The target is a dienelactone hydrolase domain-containing protein from Alphaproteobacteria. The binding site lies where one of its helices runs beside a strand, offering nonpolar side chains with polar ones at the edges.

Target sequence: MTVRTCFVGFQTASGLTLAGKLSIPAEAANAPAVLICHGSDGVDGRGDYYSGQLNTAGIVTLEVDMWSARGTARGAAARPRTPIETLDDAFSAKAFLAAQPEVNPDCIGIMGFSWGGVVTLLSATSEAVSRHSATPFRAHVANYPVVWAYEVVPGLSLQGLTGAPILIQCGDADAYDDPDGLDQLMARLPEASRRLIQTVIYPGAGHGFDRDLPPQTINDPFAHKGQGGPVLMQFDPVAAKSAQLAAVAFFSLTLRPPSGEQNGRETGPRRRLNDRPAGQAKGRPPSGRRPKR

Starting minibinder, 82 residues: MDEDEIMWELLKILLKLERRLARAAKDGEVDEEEIEEDEEEFLELLAELAEEYDEELAEIAEKIFETILKAIKEAAEKKGKK

Binder helix 1 lies along the target's Gln198, Val200, Ala246, Phe250 and Leu253, while helix 3 meets Ala249, Leu253 and Arg256. Residues numbered up to 82 below are the binder's, and all higher numbers are the target's. Every structure and outcome here is a computational prediction, not an assay result.

## Position 14

Problem: What does p.Leu14Phe, in helix 1, do to the starting design?

Solution: It is predicted to weaken binding. Leu14 only grazes the target's Ala249 and Leu253, and with phenylalanine the binder cannot be placed reliably. The rigid ring may not fit there. The swap is dropped.

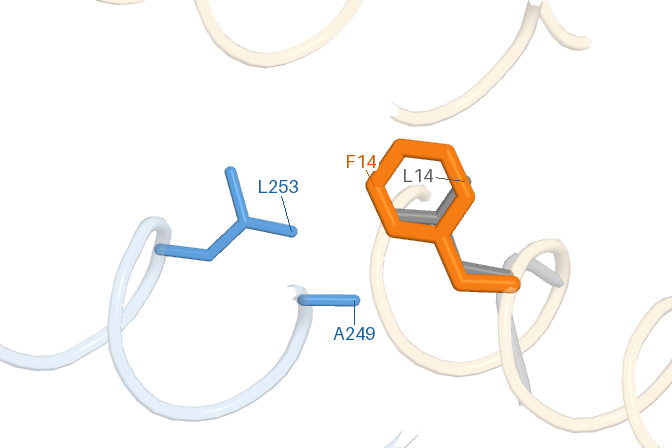
The p.Leu14Phe swap, old side chain gray and new orange, with target Ala249 and Leu253 in blue. The close-ups each come from a single predicted structure, whose polar contacts are dashed; some don't hold up in repeat predictions, and the text doesn't count them.

## Position 25

Problem: How does p.Ala25Leu, further along helix 1, compare?

Solution: It scores about level with the starting design, which is retained. Both side chains rest on target Val238, and a shifted pose brings Ala22 against Tyr202. The extra nonpolar bulk seems to add little.

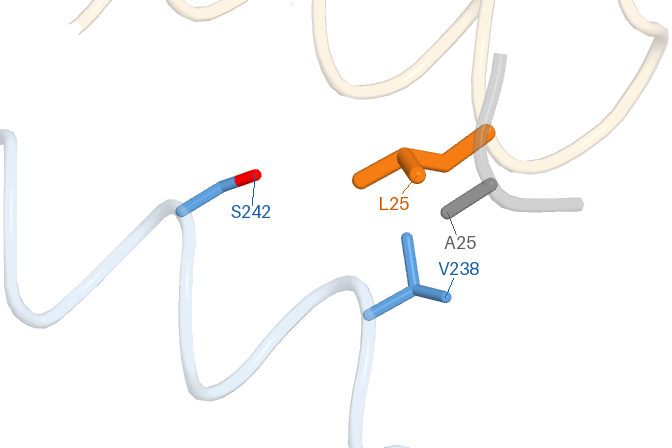
The p.Ala25Leu swap with target Val238 and Ser242.

## Position 7

Problem: What follows from p.Met7Tyr, early in helix 1?

Solution: The mutant is expected to be a weaker binder and is set aside. Met7 packs against target Leu253, whereas tyrosine yields no dependable pose. A flexible chain may settle around that leucine more easily than a ring.

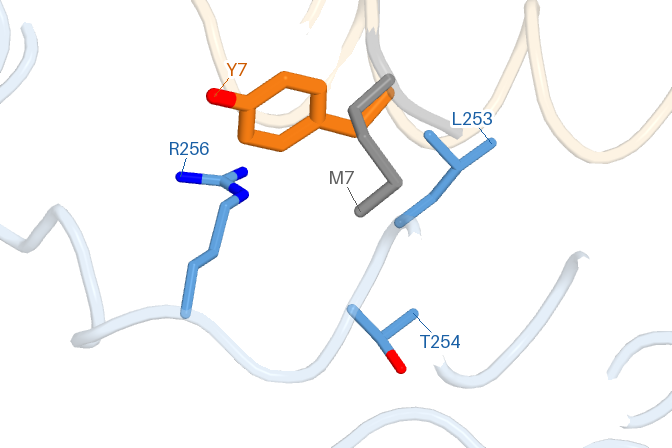
The p.Met7Tyr mutant laid onto the earlier pose, with target Leu253, Thr254 and Arg256.

## Position 79

Problem: Does p.Lys79Met, near the end of helix 3, matter?

Solution: The modelled interface improves, making this the best design so far. Neither lysine nor methionine touches the target consistently. The pose shifts and Glu3 stops packing against Arg256, but the contacts do not explain the gain.

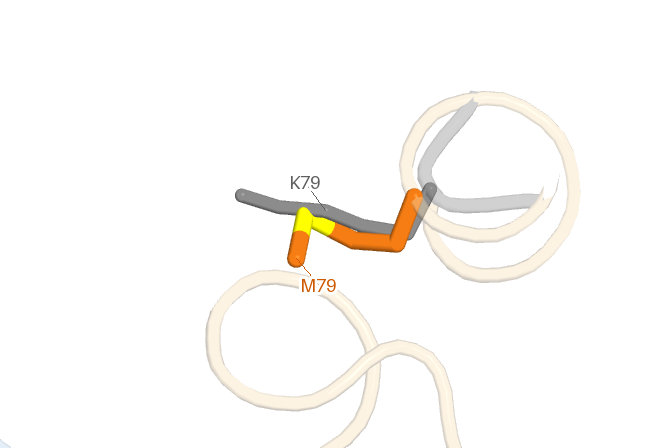
The p.Lys79Met swap, with the old binder laid onto the new pose and no target residue near enough to draw.

## Position 18

Problem: What happens with p.Glu18Ala, in helix 1?

Solution: The mutant scores far above the best design so far and replaces it. Glu18 lies against target Ser242, Leu245 and Ala246, with no positive partner. Ala18 makes a backbone hydrogen bond to Ser242, as Ala22 now does. Arg19 bonds to the backbone of Ile201, and Ile68 reaches Leu245. Removing a bulky charge from a mostly nonpolar patch probably lets the helices settle closer.

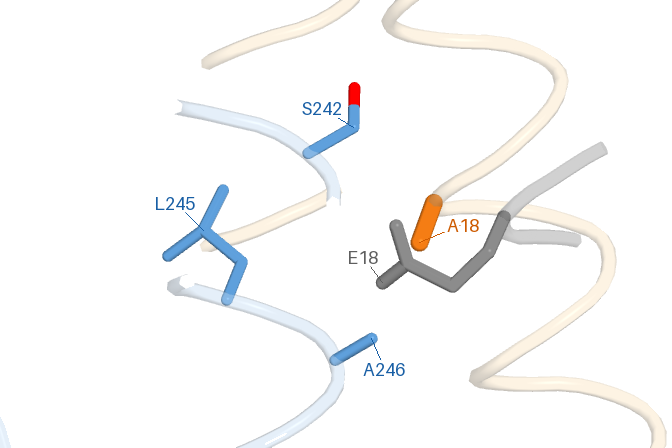
The p.Glu18Ala swap with target Ser242, Leu245 and Ala246.

## Position 19

Problem: How does the neighbouring swap p.Arg19His fare?

Solution: Predicted binding is essentially unchanged, and arginine stays. Arg19 hydrogen-bonds to the target's Ile201 backbone, while the shorter histidine leans on Val200 and Ala22 gains Tyr202. The new packing may offset the lost bond.

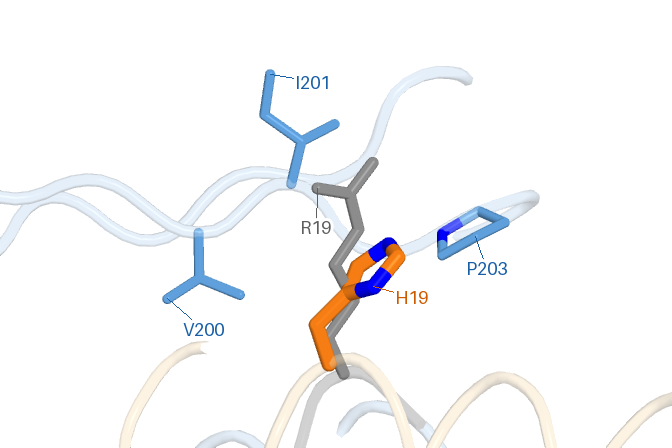
The p.Arg19His swap with target Val200, Ile201 and Pro203.

## Positions 61 and 64

Problem: What does p.Ala61Leu/p.Ile64Gly do in helix 3?

Solution: The pair is predicted to weaken binding greatly and is discarded. Ala61 sits on target Leu253 and Ile64 on Ala249, but the mutant has no reliable placement. Leucine could crowd its spot, while glycine removes packing and can loosen a helix. Their effects cannot be separated here.

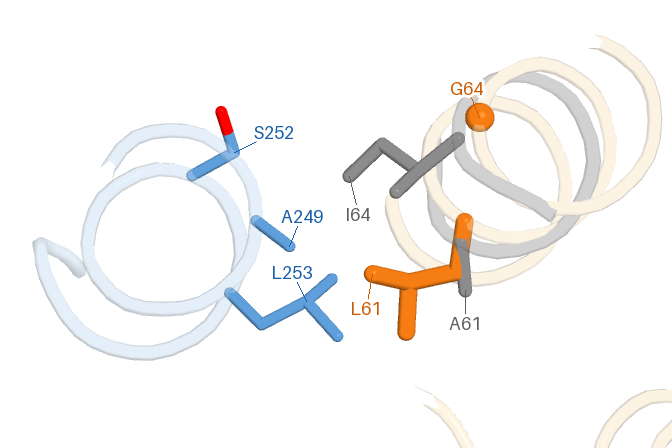
The p.Ala61Leu/p.Ile64Gly mutant laid onto the earlier pose, with target Ala249, Ser252 and Leu253.

## Position 61

Problem: What about p.Ala61Met by itself?

Solution: The modelled interface deteriorates sharply, so alanine stays. Methionine adds target Ser252 to the Leu253 contact, and the shifted binder makes some new contacts elsewhere. However, Trp8 loses Leu196 and Ile197, and Met7 loses Thr254. Added bulk here appears to lever the start of helix 1 out of place.

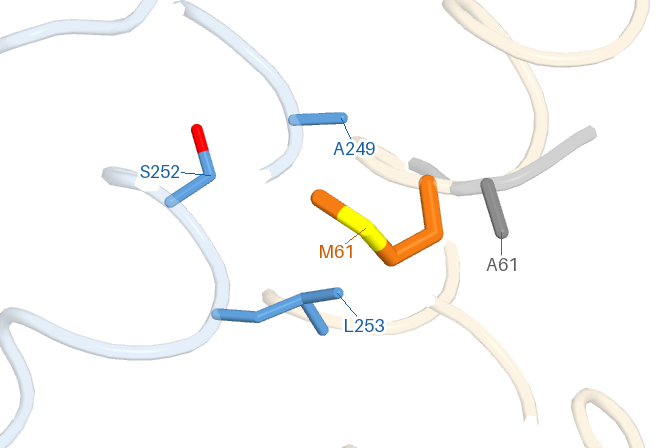
The p.Ala61Met swap with target Ala249, Ser252 and Leu253.

## Positions 14 and 60

Problem: How does p.Leu14Tyr/p.Ile60Lys, spanning helices 1 and 3, compare?

Solution: It scores far below the best design so far and is dropped. Both original residues only skim the target. Tyr14 presses on Ala249 and Leu253, while Lys60 finds no lasting partner. Trp8 loses Ile197, Phe250 and its backbone bond to Gln198. Ring crowding would fit the Phe14 result, though lysine may contribute.

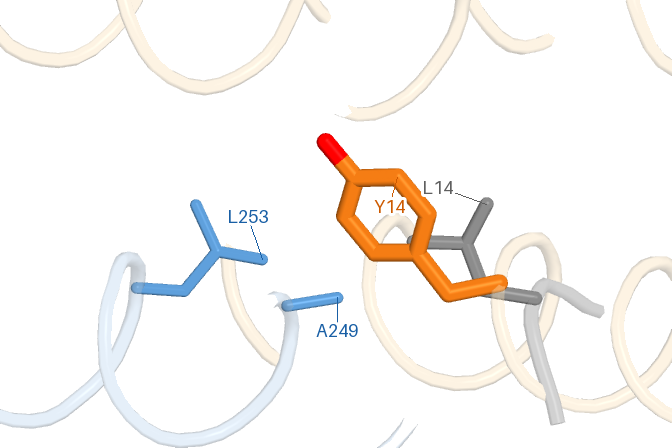
The p.Leu14Tyr swap with target Ala249 and Leu253.

## Position 22

Problem: What is the effect of p.Ala22Asp, in helix 1?

Solution: The mutant is expected to bind about as well, and is not adopted. Aspartate keeps alanine's backbone bond to target Ser242, packs on Tyr202 and Val238, and bonds to the Ala239 backbone. It also sits near Asp236, where repulsion between like charges may cancel those gains.

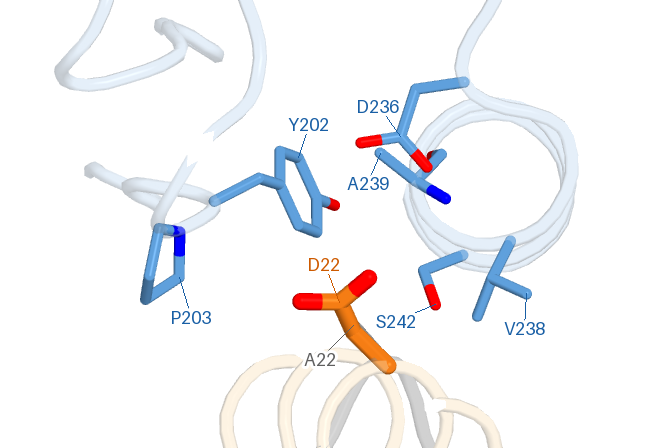
The p.Ala22Asp swap with target Tyr202, Asp236, Val238, Ala239 and Ser242.

## Positions 60 and 61

Problem: What comes of p.Ile60Val/p.Ala61Met, in helix 3?

Solution: A much weaker binder is expected, and neither swap is kept. Val60 brushes only target Ser252, where isoleucine also brushed Leu253. Met61 again spreads across both, and the binder takes a different pose. Methionine is the likely cause, given its result alone.

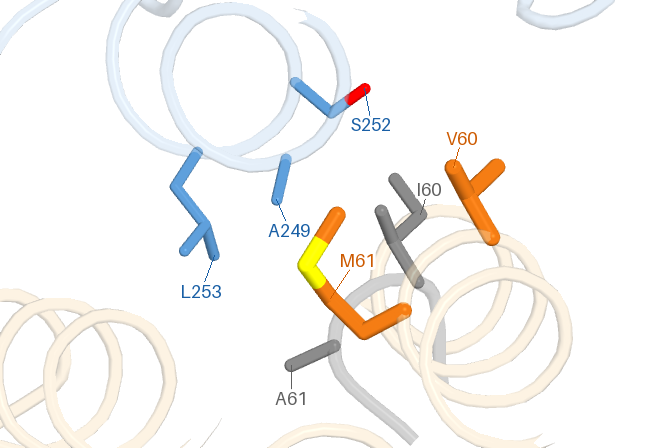
The p.Ile60Val/p.Ala61Met swaps with target Ala249, Ser252 and Leu253.

## Positions 3 and 57

Problem: How does p.Glu3Lys/p.Leu57Glu, in helices 1 and 3, fare?

Solution: The modelled interface deteriorates, and both swaps are dropped. Position 3 loses its salt bridge to target Arg256. Glu57 forms one instead, but gives up leucine's packing on Leu253, while Met7 loses Thr254 and Trp8 loses Phe250. The relocated bridge apparently does not make up for these losses.

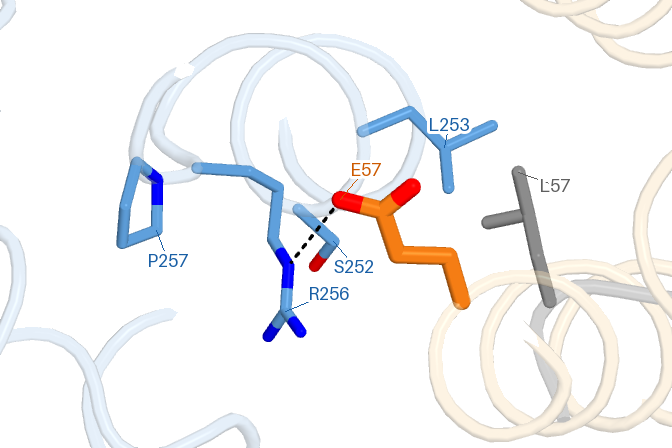
The p.Leu57Glu swap with target Ser252, Leu253 and Arg256.

## Positions 64 and 75

Problem: What does p.Ile64Phe/p.Ala75Val do in helix 3?

Solution: The pair is predicted to strengthen binding and becomes the best design so far. Ile64 meets target Ala249, whereas the broad phenylalanine ring covers Val248, Ala249 and Ser252. Elsewhere, Lys12 gains Gln198, Ala18 packs on Ser242 and Leu21 reaches Val238. Position 75 has no consistent contact before or after, so the ring is a plausible cause, though it is not tested alone.

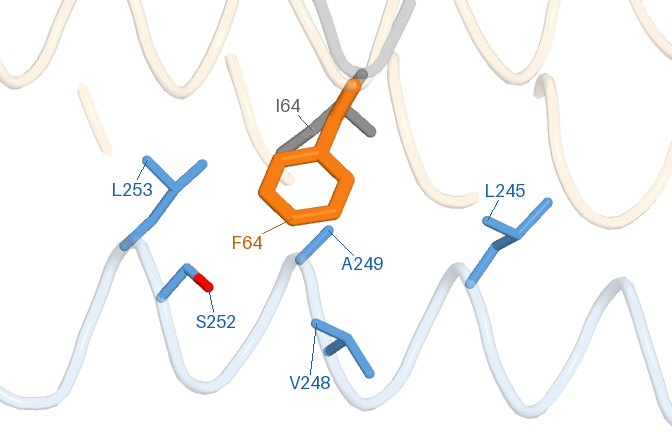
The p.Ile64Phe swap with target Val248, Ala249 and Ser252.

## Position 60

Problem: What does p.Ile60Val do on its own?

Solution: It scores about the same, so isoleucine remains. Ile60 now packs on target Leu253, and the smaller valine does too, although Ala18 loses its packing on Ser242. Either branched side chain seems adequate, which supports blaming Met61 in the earlier pair.

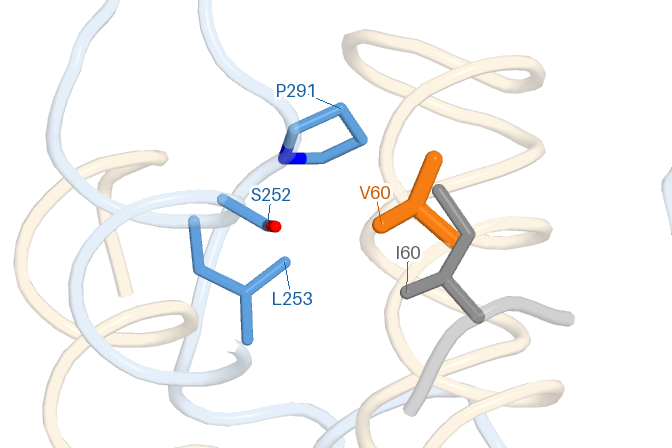
The p.Ile60Val swap with target Ser252, Leu253 and Pro291.

## Positions 7 and 61

Problem: What follows from p.Met7Tyr/p.Ala61Val, in helices 1 and 3?

Solution: Binding is predicted to weaken greatly, and the pair is discarded. Both positions still touch target Leu253, and Tyr7 adds Arg256. Despite new contacts further along, Trp8 loses Leu196, Ile197 and its backbone bond to Gln198. Either swap, or both, may overfill the space around Leu253.

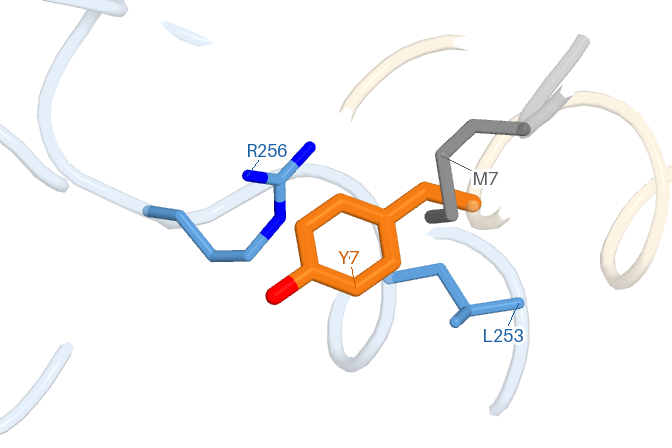
The p.Met7Tyr swap with target Leu253 and Arg256.

## Positions 25 and 55

Problem: How does p.Ala25Gly/p.Glu55Pro, in helices 1 and 3, compare?

Solution: The mutant scores above the best design so far and takes its place. Gly25 only grazes target Val238, on which alanine packs, and Pro55 loses glutamate's faint contact with Gln280. The pose shifts, but these contacts do not account for the gain. Proline can suit the start of a helix, though neither swap is isolated.

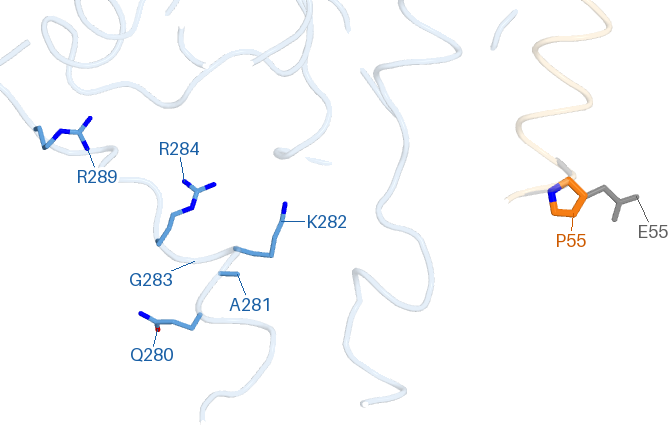
The p.Glu55Pro swap with target Gln280, Lys282, Arg284 and Arg289.

## Position 61

Problem: What is the effect of p.Ala61Phe, in helix 3?

Solution: The modelled interface deteriorates, and alanine is retained. The ring still meets target Leu253, but Met7 loses that contact. Glu3 and Asp4 lose their salt bridges to Arg256, while Asp54 gains one. Once again, a larger residue here seems to displace helix 1.

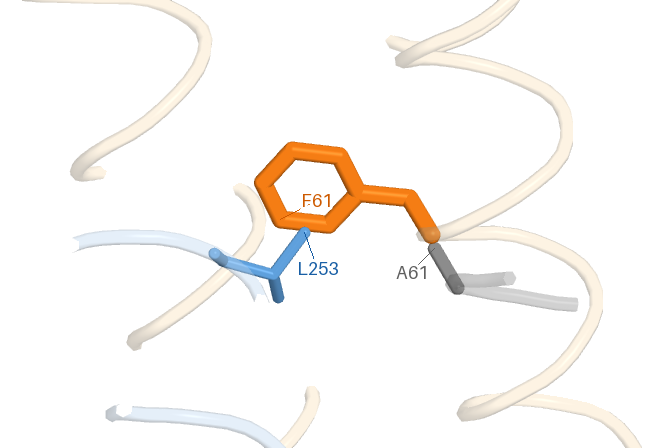
The p.Ala61Phe swap with target Leu253.

## What the target wants

The best design overall carries p.Glu18Ala/p.Ala25Gly/p.Glu55Pro/p.Ile64Phe/p.Ala75Val/p.Lys79Met. It scores far above the start, and its interface is predicted with confidence.

Final sequence: MDEDEIMWELLKILLKLARRLARAGKDGEVDEEEIEEDEEEFLELLAELAEEYDPELAEIAEKFFETILKAIKEVAEKMGKK

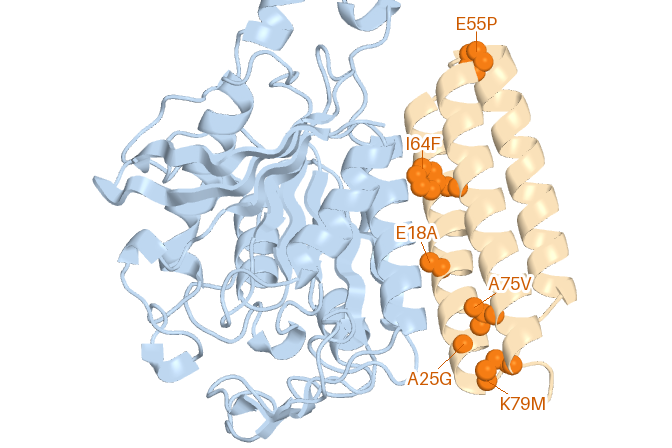
The final complex, target pale blue and binder pale orange, with side chains that differ from the start as orange spheres.

The predictions favor a nonpolar core along helix 1. Binder Trp8 lies among target Pro165, Leu196, Ile197, Gln198 and Phe250, with Leu11 and Leu15 continuing the packing. These are never swapped, but Trp8 loses contacts in several mutants expected to bind more weakly. At the edge, acidic Glu3 and Asp4 pair with target Arg256.

Small side chains are favored at binder position 18, beside target Ser242, and at 61, against Leu253. Nonpolar Met7 and Leu57 also flank Leu253. Position 64 has room for an aromatic ring across Val248, Ala249 and Ser252, and Val75 reaches Val238 in the final model. Positions 19, 22, 25 and 60 tolerate some variation, while the gains involving Gly25, Pro55 and Met79 remain unexplained.

The predictions argue against glutamate at 18, rings at 7 or 14, and anything larger than alanine at 61. An added contact seems worth little if it pulls Trp8 or the acidic end of helix 1 away from the target.